# Designing a Minibinder Against Ribose 5-Phosphate Isomerase B

The target is ribose 5-phosphate isomerase B, an enzyme that interconverts ribulose 5-phosphate and ribose 5-phosphate. The site poses a mixed chemical problem: greasy side chains lie beside charged ones, and nearby backbone offers hydrogen bonds to any side chain that can reach it. A good binder must bury the first without stranding the second. Everything here, structures and outcomes alike, is a prediction model's view of the interface; nothing was measured in a lab.

The target sequence: MKISIASDHAGYKYKQIIIKYLIEKGFVIIDHGTFSSDSVDYPDFIKLAAKDVSEHTSDLGIGVCGSGIGVSIVANKFKDVRAALVVDEEMAELSRRHNNANFLALGERLLNEKNIYKILDIWLNTEFEGGRHERRVKKIED

The starting binder, 84 residues long: SKERLEEMERLAQEAIDYLVENIDGMSDKELDEIADAISEELKGYDFFETVNALSKGFKNMNKKQMEKYEKVIKKVHLELLKAQ

Here is the predicted structure of the unmutated complex.
Amino acid sequence: MKISIASDHAGYKYKQIIIKYLIEKGFVIIDHGTFSSDSVDYPDFIKLAAKDVSEHTSDLGIGVCGSGIGVSIVANKFKDVRAALVVDEEMAELSRRHNNANFLALGERLLNEKNIYKILDIWLNTEFEGGRHERRVKKIED
Amino acid sequence: SKERLEEMERLAQEAIDYLVENIDGMSDKELDEIADAISEELKGYDFFETVNALSKGFKNMNKKQMEKYEKVIKKVHLELLKAQ
Repeated sequence: MKISIASDHAGYKYKQIIIKYLIEKGFVIIDHGTFSSDSVDYPDFIKLAAKDVSEHTSDLGIGVCGSGIGVSIVANKFKDVRAALVVDEEMAELSRRHNNANFLALGERLLNEKNIYKILDIWLNTEFEGGRHERRVKKIED
Repeated sequence: SKERLEEMERLAQEAIDYLVENIDGMSDKELDEIADAISEELKGYDFFETVNALSKGFKNMNKKQMEKYEKVIKKVHLELLKAQ
């Protein structure tokens, strides 16, 4: 499973933590940057990860910025991307189970390292329920 | 250093170029062997920079090649992480 990941400078630290954790779990990571803590504009990087998911060259995407709000806004501009801003375990579960989210938007200022591992584990291991939720999700793009 | 980054990037690109030319004909055993060779060559460089450099390989591959490259990269990433 391939995961495209991006951040701005405000999410850089957690992006590196996430990459290491997911590689240890056996995921293949495509890191689009940013590549340092130097100030950058988040759309320049989030768009790259969102494009991979939109074009189905990656299965999932993850974006990390200060609050994560701008990540979800940018990523949701892309066709077939369903970005969910997630701040806790319940949102991680429901975004997958009910909304078939394929892009995880995270805010470094809203989370701590302990929460990120729990969120990642739940988000990556929760399957889409289908049924009535599939009908509703299909209406997003129609 | 900048010199080591450029050296690593060159080695990674050479591996990618080789795989673009040859990966279609590789068996699972050959994919495993090339992953070991790439890992040995790239250990000792910065882990995150190596992950970034190798991810560029997907841009030059068709879907079938990408599936095989994913197997190679999965093993390379794990081996490089263990070598930290």

Two binder helices, the third and fourth, face the target. Helix 3 sets F47, F48, V51, N52, S55 and F58 against target residues that include Q16, I19, K20, I23, I30 and F35. Helix 4 brings E70, I73, K74, H77 and L81 to a stretch running from target M1 and K2 past V28 to I23 and E24. Each trial changes the working design, which is the best version so far.

## Trial 1: F47Y, E70L, L81V

In the working design, F47 packs against target I23, and L81 lies along K20 and E24. E70 does more: its side chain hydrogen-bonds to the backbone of M1, forms a salt bridge with K2 and touches V28, though it sits near the like-charged D59.

Entry for the F47Y, E70L, L81V variant: a predicted impaired binder, by a large margin. The working design stands. The model finds no reliable placement for this variant, so there are no new contacts to read. One plausible factor is that leucine cannot replace the charge E70 offers K2, but the three replacements are not separated.

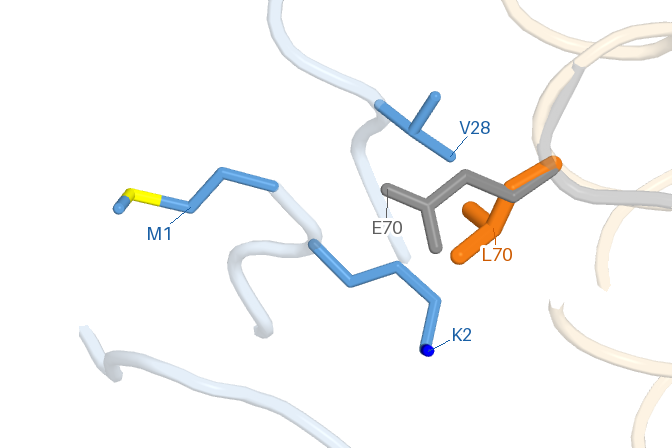
E70L laid onto the working design's pose, near target residues M1, K2 and V28, with the old side chain gray, the new one orange and the target blue. The close-ups each come from a single predicted structure, whose polar contacts are dashed; the text goes by what most predictions agree on, which may be fewer bonds.

## Trial 2: S55N, E70Y

S55 packs on target I30 from helix 3. E70 again holds M1 and K2 from helix 4.

Together, S55N and E70Y are predicted to have no real effect on binding, and the working design is kept. N55 still touches I30 and adds a hydrogen bond to the backbone of I29. Y70 gives up the salt bridge but keeps the hydrogen bond to the M1 backbone, and it packs on M1, K2 and V28. Tyrosine's polar group and broad ring probably make up for the lost charge.

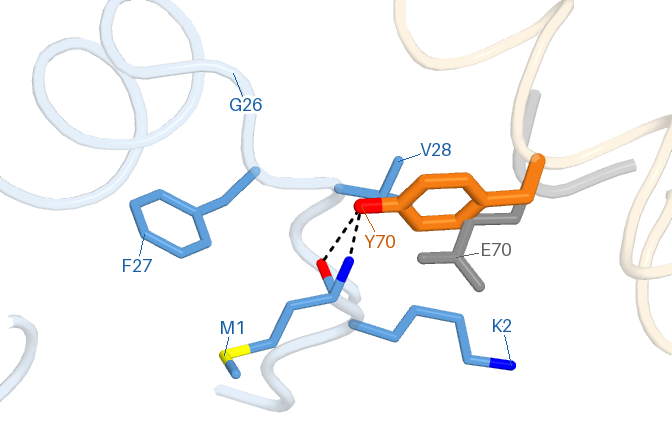
E70Y beside target residues M1, K2, G26, F27 and V28.

## Trial 3: E70P, I73L

The first replacement removes the side chain that binds M1 and K2. The second swaps one greasy residue for another at I73, which packs on target V28.

Let's talk about E70P with I73L: the pair is predicted to hurt binding badly, so neither is carried forward. No trustworthy pose emerges. Proline tends to disrupt a helix and also lacks glutamate's charge, which makes it the likelier culprit, though this trial alone cannot prove it.

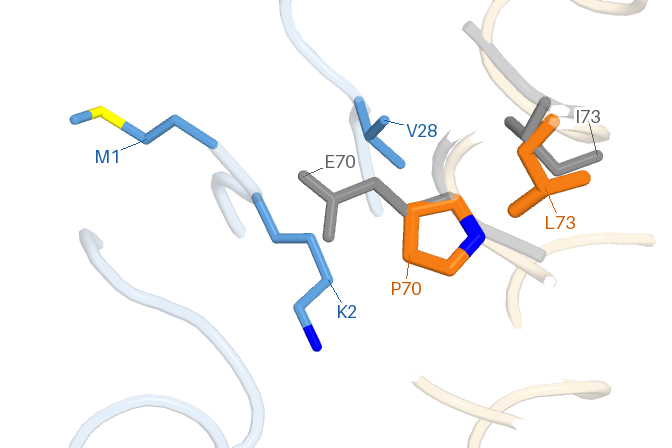
E70P and I73L near target residues M1, K2 and V28.

## Trial 4: S55G, E70K

S55G strips away the small side chain that meets I30. E70K reverses the charge facing target K2.

Should the binder carry S55G and E70K, its affinity for the target is predicted to fall a long way. The working design is unchanged. The model again offers no dependable pose. Placing a lysine where the partner is also a lysine invites repulsion, and glycine can loosen a helix; either could contribute.

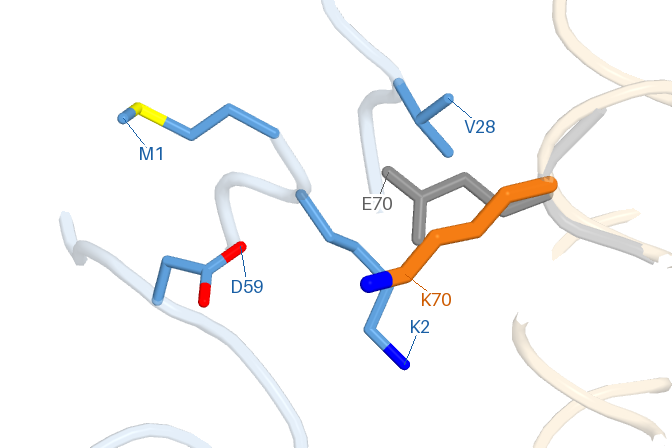
E70K near target residues M1, K2, V28 and D59.

## Trial 5: V51L, E70D, K74T

V51 packs on target I23. E70 keeps its usual partners, and K74 lies against G26 and V28.

The sequence containing V51L, E70D and K74T is predicted to bind the target more loosely, a plain loss, and it is set aside. L51 still meets I23. D70 keeps the salt bridge to K2 and the contact with V28 but loses the hydrogen bond to the M1 backbone, while T74 only grazes G26 and V28. Both of the weakened positions now have shorter side chains, which probably limits their reach.

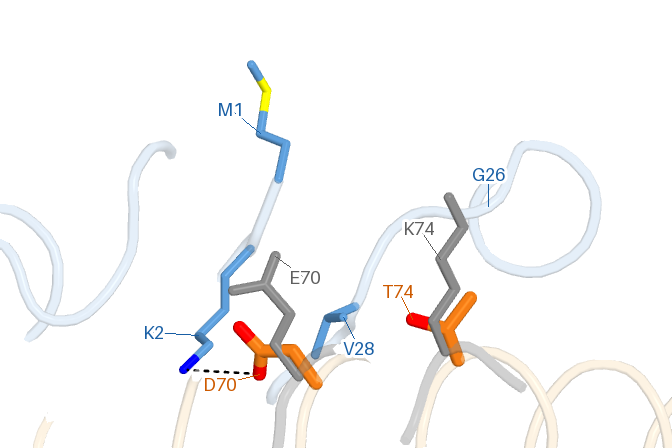
E70D and K74T beside target residues M1, K2, G26 and V28.

## Trial 6: K74L, H77D, L81E

All three positions are on helix 4. K74 touches G26 and V28, H77 packs on I23, and L81 covers K20 and E24.

Introducing K74L, H77D and L81E into the binder is predicted to lower its affinity sharply, so the working design remains. No reliable pose is available. Two new acids near greasy I23 and acidic E24 seem a poor match, although their separate effects are unknown.

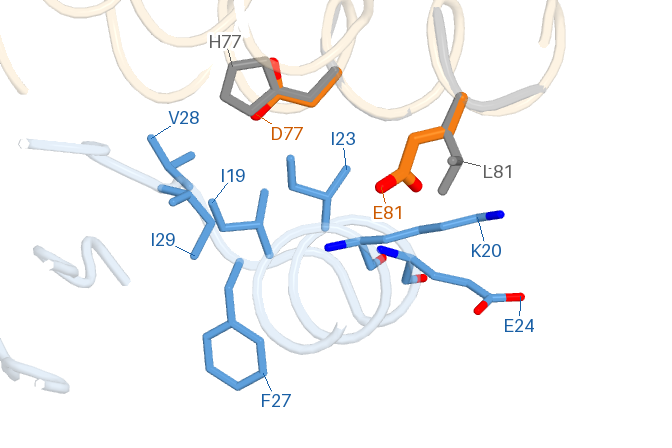
L81E and H77D laid onto the working design's pose, near target residues I19, K20, I23, E24, F27, V28 and I29.

## Trial 7: F47Y, F58L

F47 rests on I23. F58, farther along helix 3, packs on K2, V28 and I30.

Entry for the F47Y, F58L variant: a predicted impaired binder, and a severely impaired one. Nothing is carried forward. The pose is unreliable, so the contacts cannot explain the loss. Leucine's smaller surface may fill the space at F58 less well.

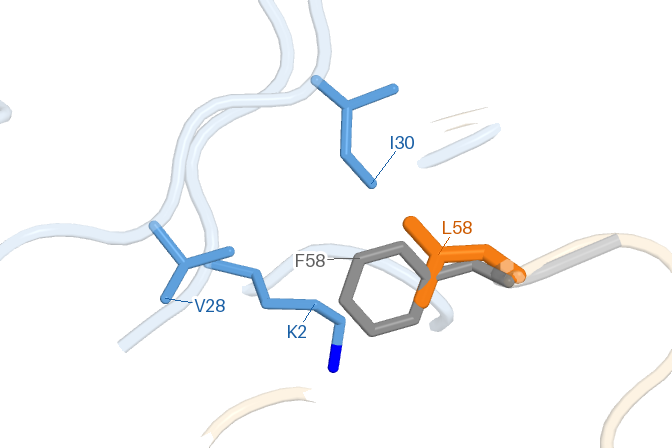
F58L laid onto the working design's pose, near target residues K2, V28 and I30.

## Trial 8: F47M, F58L

The same two aromatic residues are replaced, this time with methionine at 47, opposite I23, and leucine at 58, opposite K2, V28 and I30.

F47M with F58L is predicted to weaken binding greatly, and the working design holds its place. Once more the model commits to no pose. Both replacements remain greasy, so greasiness alone may not be enough here; the loss of aromatic rings is a possible reason.

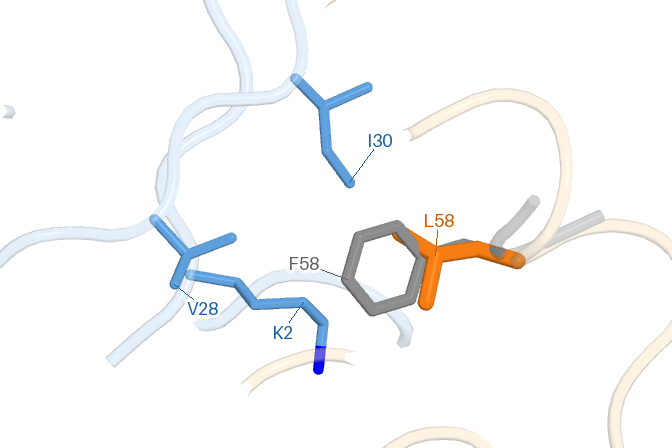
F58L, in the variant that also carries F47M, laid onto the working design's pose near target residues K2, V28 and I30.

## Trial 9: N52Q, I73L

N52 packs on target F35, and I73 packs on V28.

Let's talk about N52Q with I73L: the pair is predicted to help binding to the target, and by a large margin. Both replacements join the working design. Q52 keeps its contact with F35 and adds packing and a hydrogen bond to D31. L73 still covers V28, and the unchanged H77 now also reaches V28 and I29. Glutamine's extra length plausibly explains the reach to D31, but the credit cannot be divided.

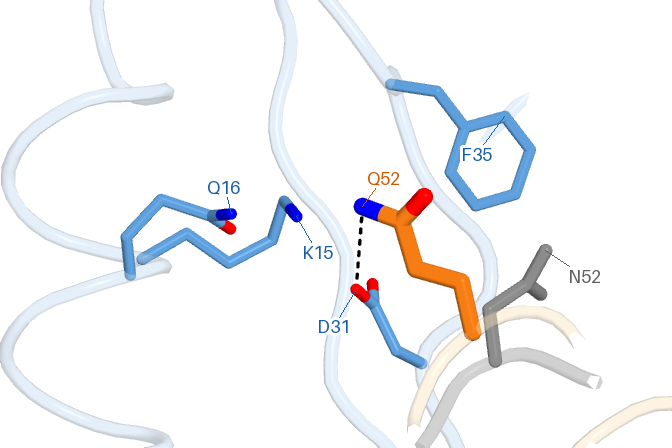
N52Q beside target residues K15, Q16, D31 and F35.

## Trial 10: Q52R, H77Q

Q52 now holds D31 and F35. H77 packs on I23, V28 and I29.

Should the binder carry Q52R and H77Q, its affinity for the target is predicted to rise, a plain gain. Both are adopted. R52 keeps F35 but loses its contacts with D31, and S55 loses a hydrogen bond to the D31 backbone. Q77 keeps I23 and V28 and gains a hydrogen bond to the backbone of I29, while F47 adds K20. The new polar contact at 77 is a likely contributor.

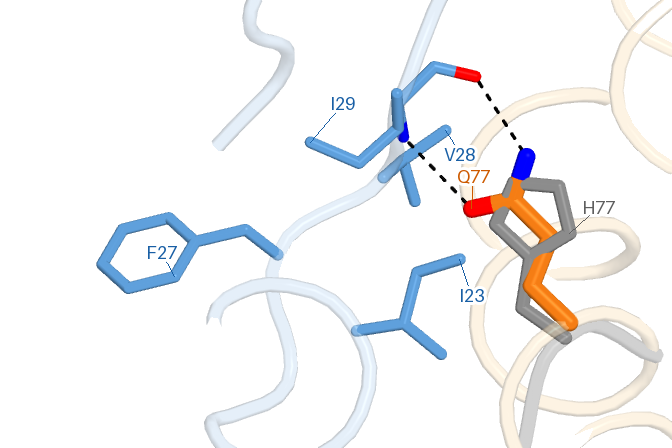
H77Q beside target residues I23, F27, V28 and I29.

## Trial 11: L5E, F48D, E49S

L5, on helix 1, and E49, on helix 3, have no steady target contact. F48 packs on Q16, I19 and K20.

The sequence containing L5E, F48D and E49S is predicted to bind the target with unchanged tightness, and the working design stays put. D48 keeps only Q16. V51 picks up I19 and S55 regains its hydrogen bond to the D31 backbone, but F58 and Q77 both lose V28. These gains and losses may roughly cancel.

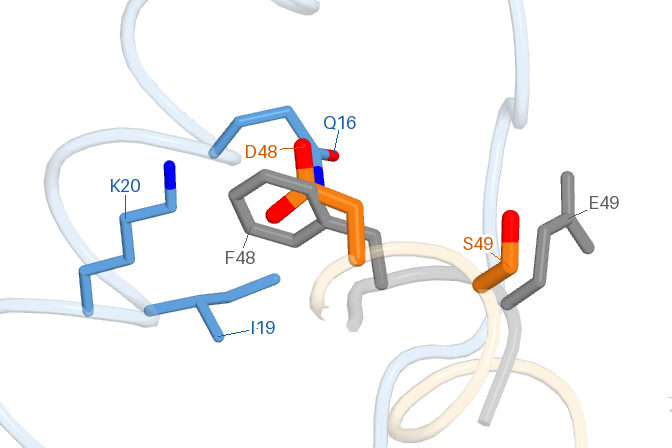
F48D and E49S near target residues Q16, I19 and K20.

## Trial 12: E70M, K74M

E70 binds M1 and K2 and touches V28. K74 packs on G26 and V28.

Introducing E70M and K74M into the binder is predicted to cut its affinity for the target heavily. Neither is kept. This time the pose is readable: M70 packs on M1, K2 and V28, but the salt bridge and hydrogen bond are gone, and M74 merely skims G26 and V28. Greasy contact at 70 apparently cannot stand in for the lost polar bonds.

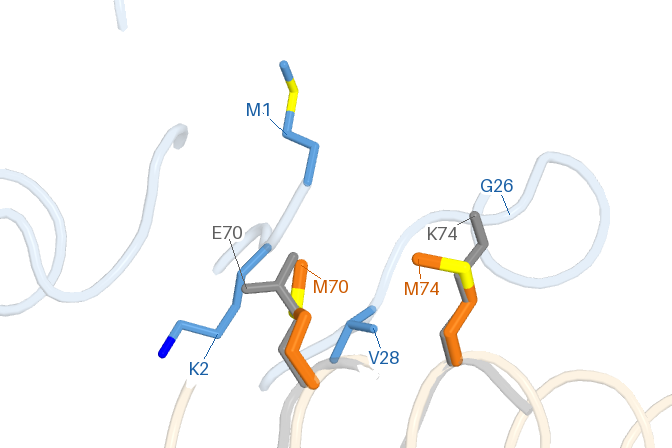
E70M and K74M beside target residues M1, K2, G26 and V28.

## Trial 13: R52Q, K63P, K74R

R52 packs on F35, K63 has no steady target contact, and K74 touches G26 and V28.

Entry for the R52Q, K63P, K74R variant: a predicted equivalent binder. The working design is retained. Q52 still meets F35, and P63 remains clear of the target. R74 keeps both of lysine's contacts and adds a hydrogen bond to the G26 backbone, yet no overall gain follows, and the contacts do not say why.

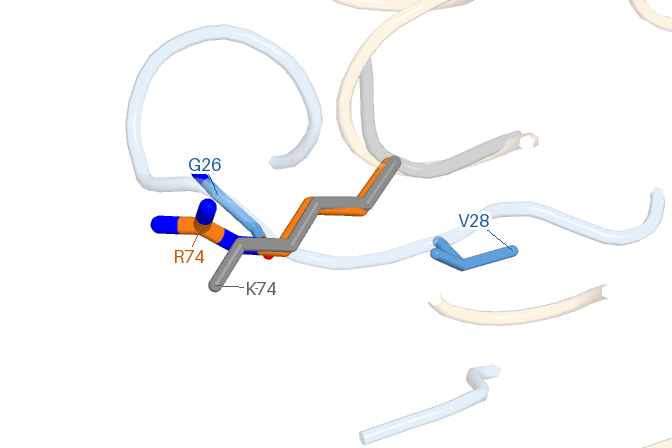
K74R beside target residues G26 and V28.

## Trial 14: F48I, E70L, L78F

F48 covers Q16, I19 and K20, E70 serves M1 and K2, and L78 lightly touches I23 and E24.

F48I, E70L and L78F are together predicted to weaken binding by a wide margin, so the working design is unchanged. I48 keeps all of its predecessor's contacts, and F78 does no more than L78 did. L70 still packs on K2 and V28 but has lost both polar bonds, and F58 loses V28. The missing bonds at 70 are the clearest likely reason.

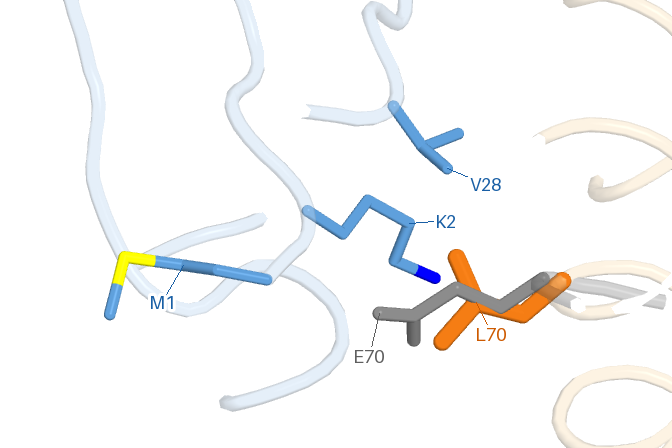
E70L beside target residues M1, K2 and V28.

## Trial 15: F48D, E49S

This is Trial 11 without L5E. F48 begins on Q16, I19 and K20, and E49 has no steady contact.

Let's talk about F48D with E49S: the pair is not predicted to change binding to the target, and the working design carries on. The contact changes match those of Trial 11, so L5E appears to have added little there. Aspartate is tolerated at 48 in this setting, perhaps because polar Q16 and K20 are neighbors.

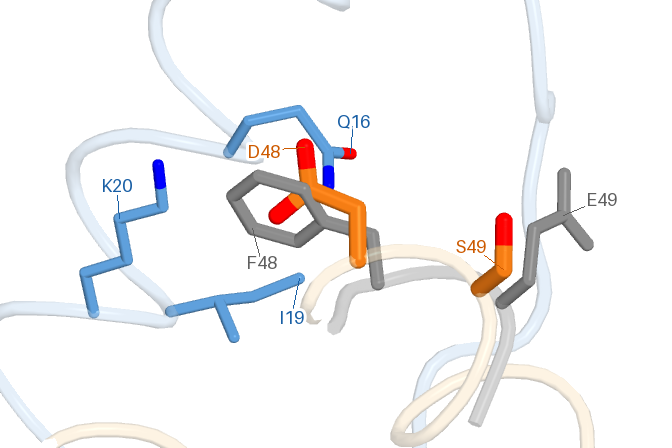
F48D and E49S, without L5E, near target residues Q16, I19 and K20.

## Trial 16: V20K, L78K

V20, on helix 1, makes no steady target contact. L78 sits loosely near I23 and E24.

Should the binder carry V20K and L78K, its affinity for the target is predicted to hold steady, and neither is adopted. K20 of the binder stays clear of the target, and K78 touches I23 and E24 as lightly as before. Side chains with so little contact probably have little influence.

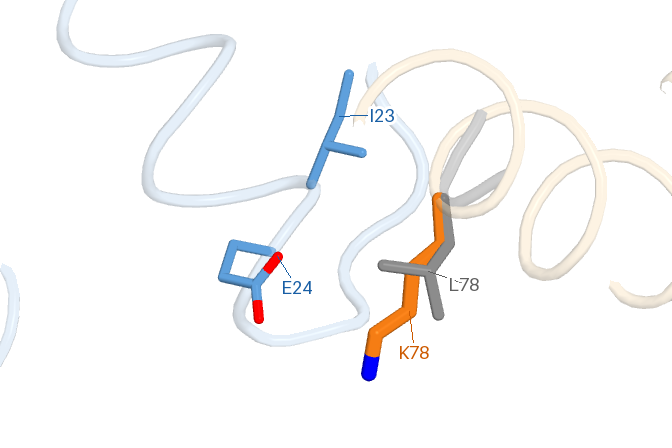
L78K near target residues I23 and E24.

## Trial 17: K63I, L81D

K63 has no steady target contact. L81 packs on K20, I23 and E24.

The sequence containing K63I and L81D is predicted to bind the target far more loosely, so the working design survives. The binder shifts to a different pose, in which I63 packs on I23 and D81 has no steady contact. Replacing a greasy anchor with a charged residue may favor the shift, but K63I could also play a part.

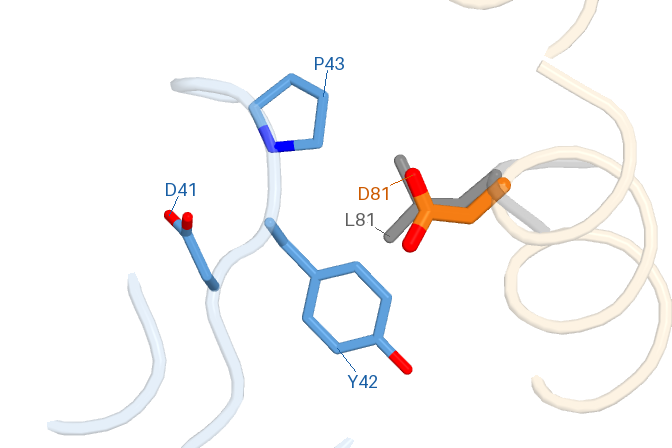
L81D in the new pose, with the old binder laid over it, near target residues D41, Y42 and P43.

## Trial 18: F48D, R52F, L73M

F48 packs on Q16, I19 and K20. R52 rests on F35, and L73 covers V28.

Introducing F48D, R52F and L73M into the binder is predicted to increase its affinity for the target, a plain gain, and all three are adopted. D48 hydrogen-bonds to Q16, forms a salt bridge with K20 and touches F35. F52 spreads over D31, H32, G33 and F35. M73 barely meets V28, so it is the least obvious contributor. E49 gains F35, and S55 packs on D31 and hydrogen-bonds to its backbone. Aromatic F52 suits F35, a likely part of the gain.

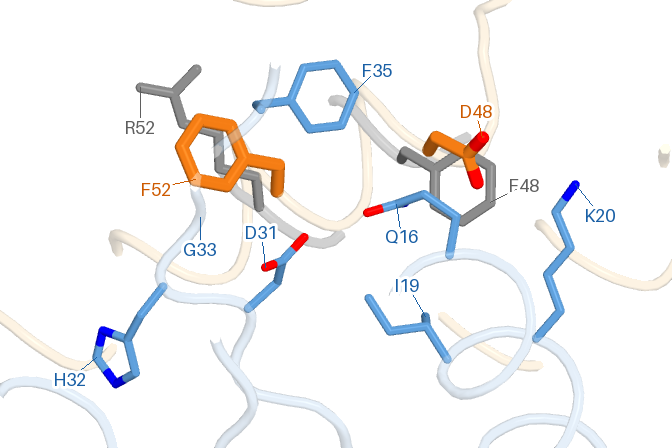
F48D and R52F beside target residues Q16, I19, K20, D31, H32, G33 and F35.

## The final design

The last working design is the overall best, predicted to bind far better than the start. It differs by four replacements: F48D, N52F, I73M and H77Q.

The final sequence: SKERLEEMERLAQEAIDYLVENIDGMSDKELDEIADAISEELKGYDFDETVFALSKGFKNMNKKQMEKYEKVMKKVQLELLKAQ

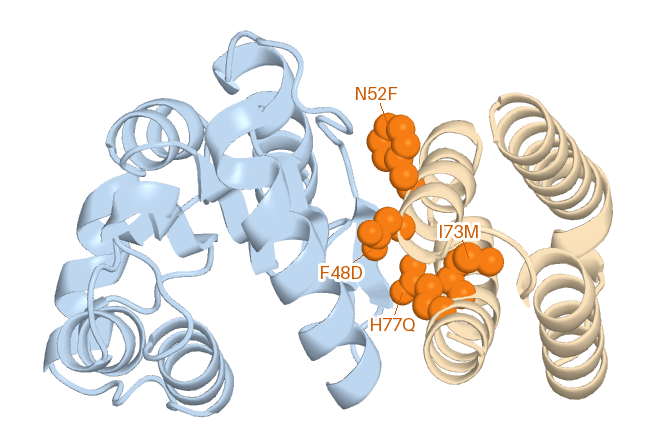
The whole predicted complex, with the target pale blue, the binder pale orange and the side chains that differ from the start shown as orange spheres.

## What this target wants from a binder

The predictions favor an aromatic residue at 52, where phenylalanine covers F35 and the neighboring loop, although glutamine and arginine also appeared in improved designs. At 48, they favor aspartate when F52 is present, since it can pair with K20 and Q16; without F52, aspartate was merely neutral.

Position 70 wants a side chain that hydrogen-bonds to the M1 backbone. Glutamate does this and also pairs with K2, while tyrosine kept the hydrogen bond and held even. Leucine, methionine, proline, lysine and aspartate all appeared in losing variants, always with partners, so the pattern is strong but not proof.

Glutamine at 77 suits the I29 backbone. Leucine at 81 is best left greasy, since both acids tried there came with large losses. Keeping phenylalanine at 47 and 58 is the cautious choice, though their replacements were never tested alone. Serine at 55 is a sound small residue near I30 and D31; asparagine was tolerated, while glycine came with a large loss.

Above all, the predictions favor greasy or aromatic cover over I23, I30 and F35, with polar side chains kept for K2, K20 and the open backbone. They advise against trading those polar bonds for grease, or placing acids at the greasy end of helix 4.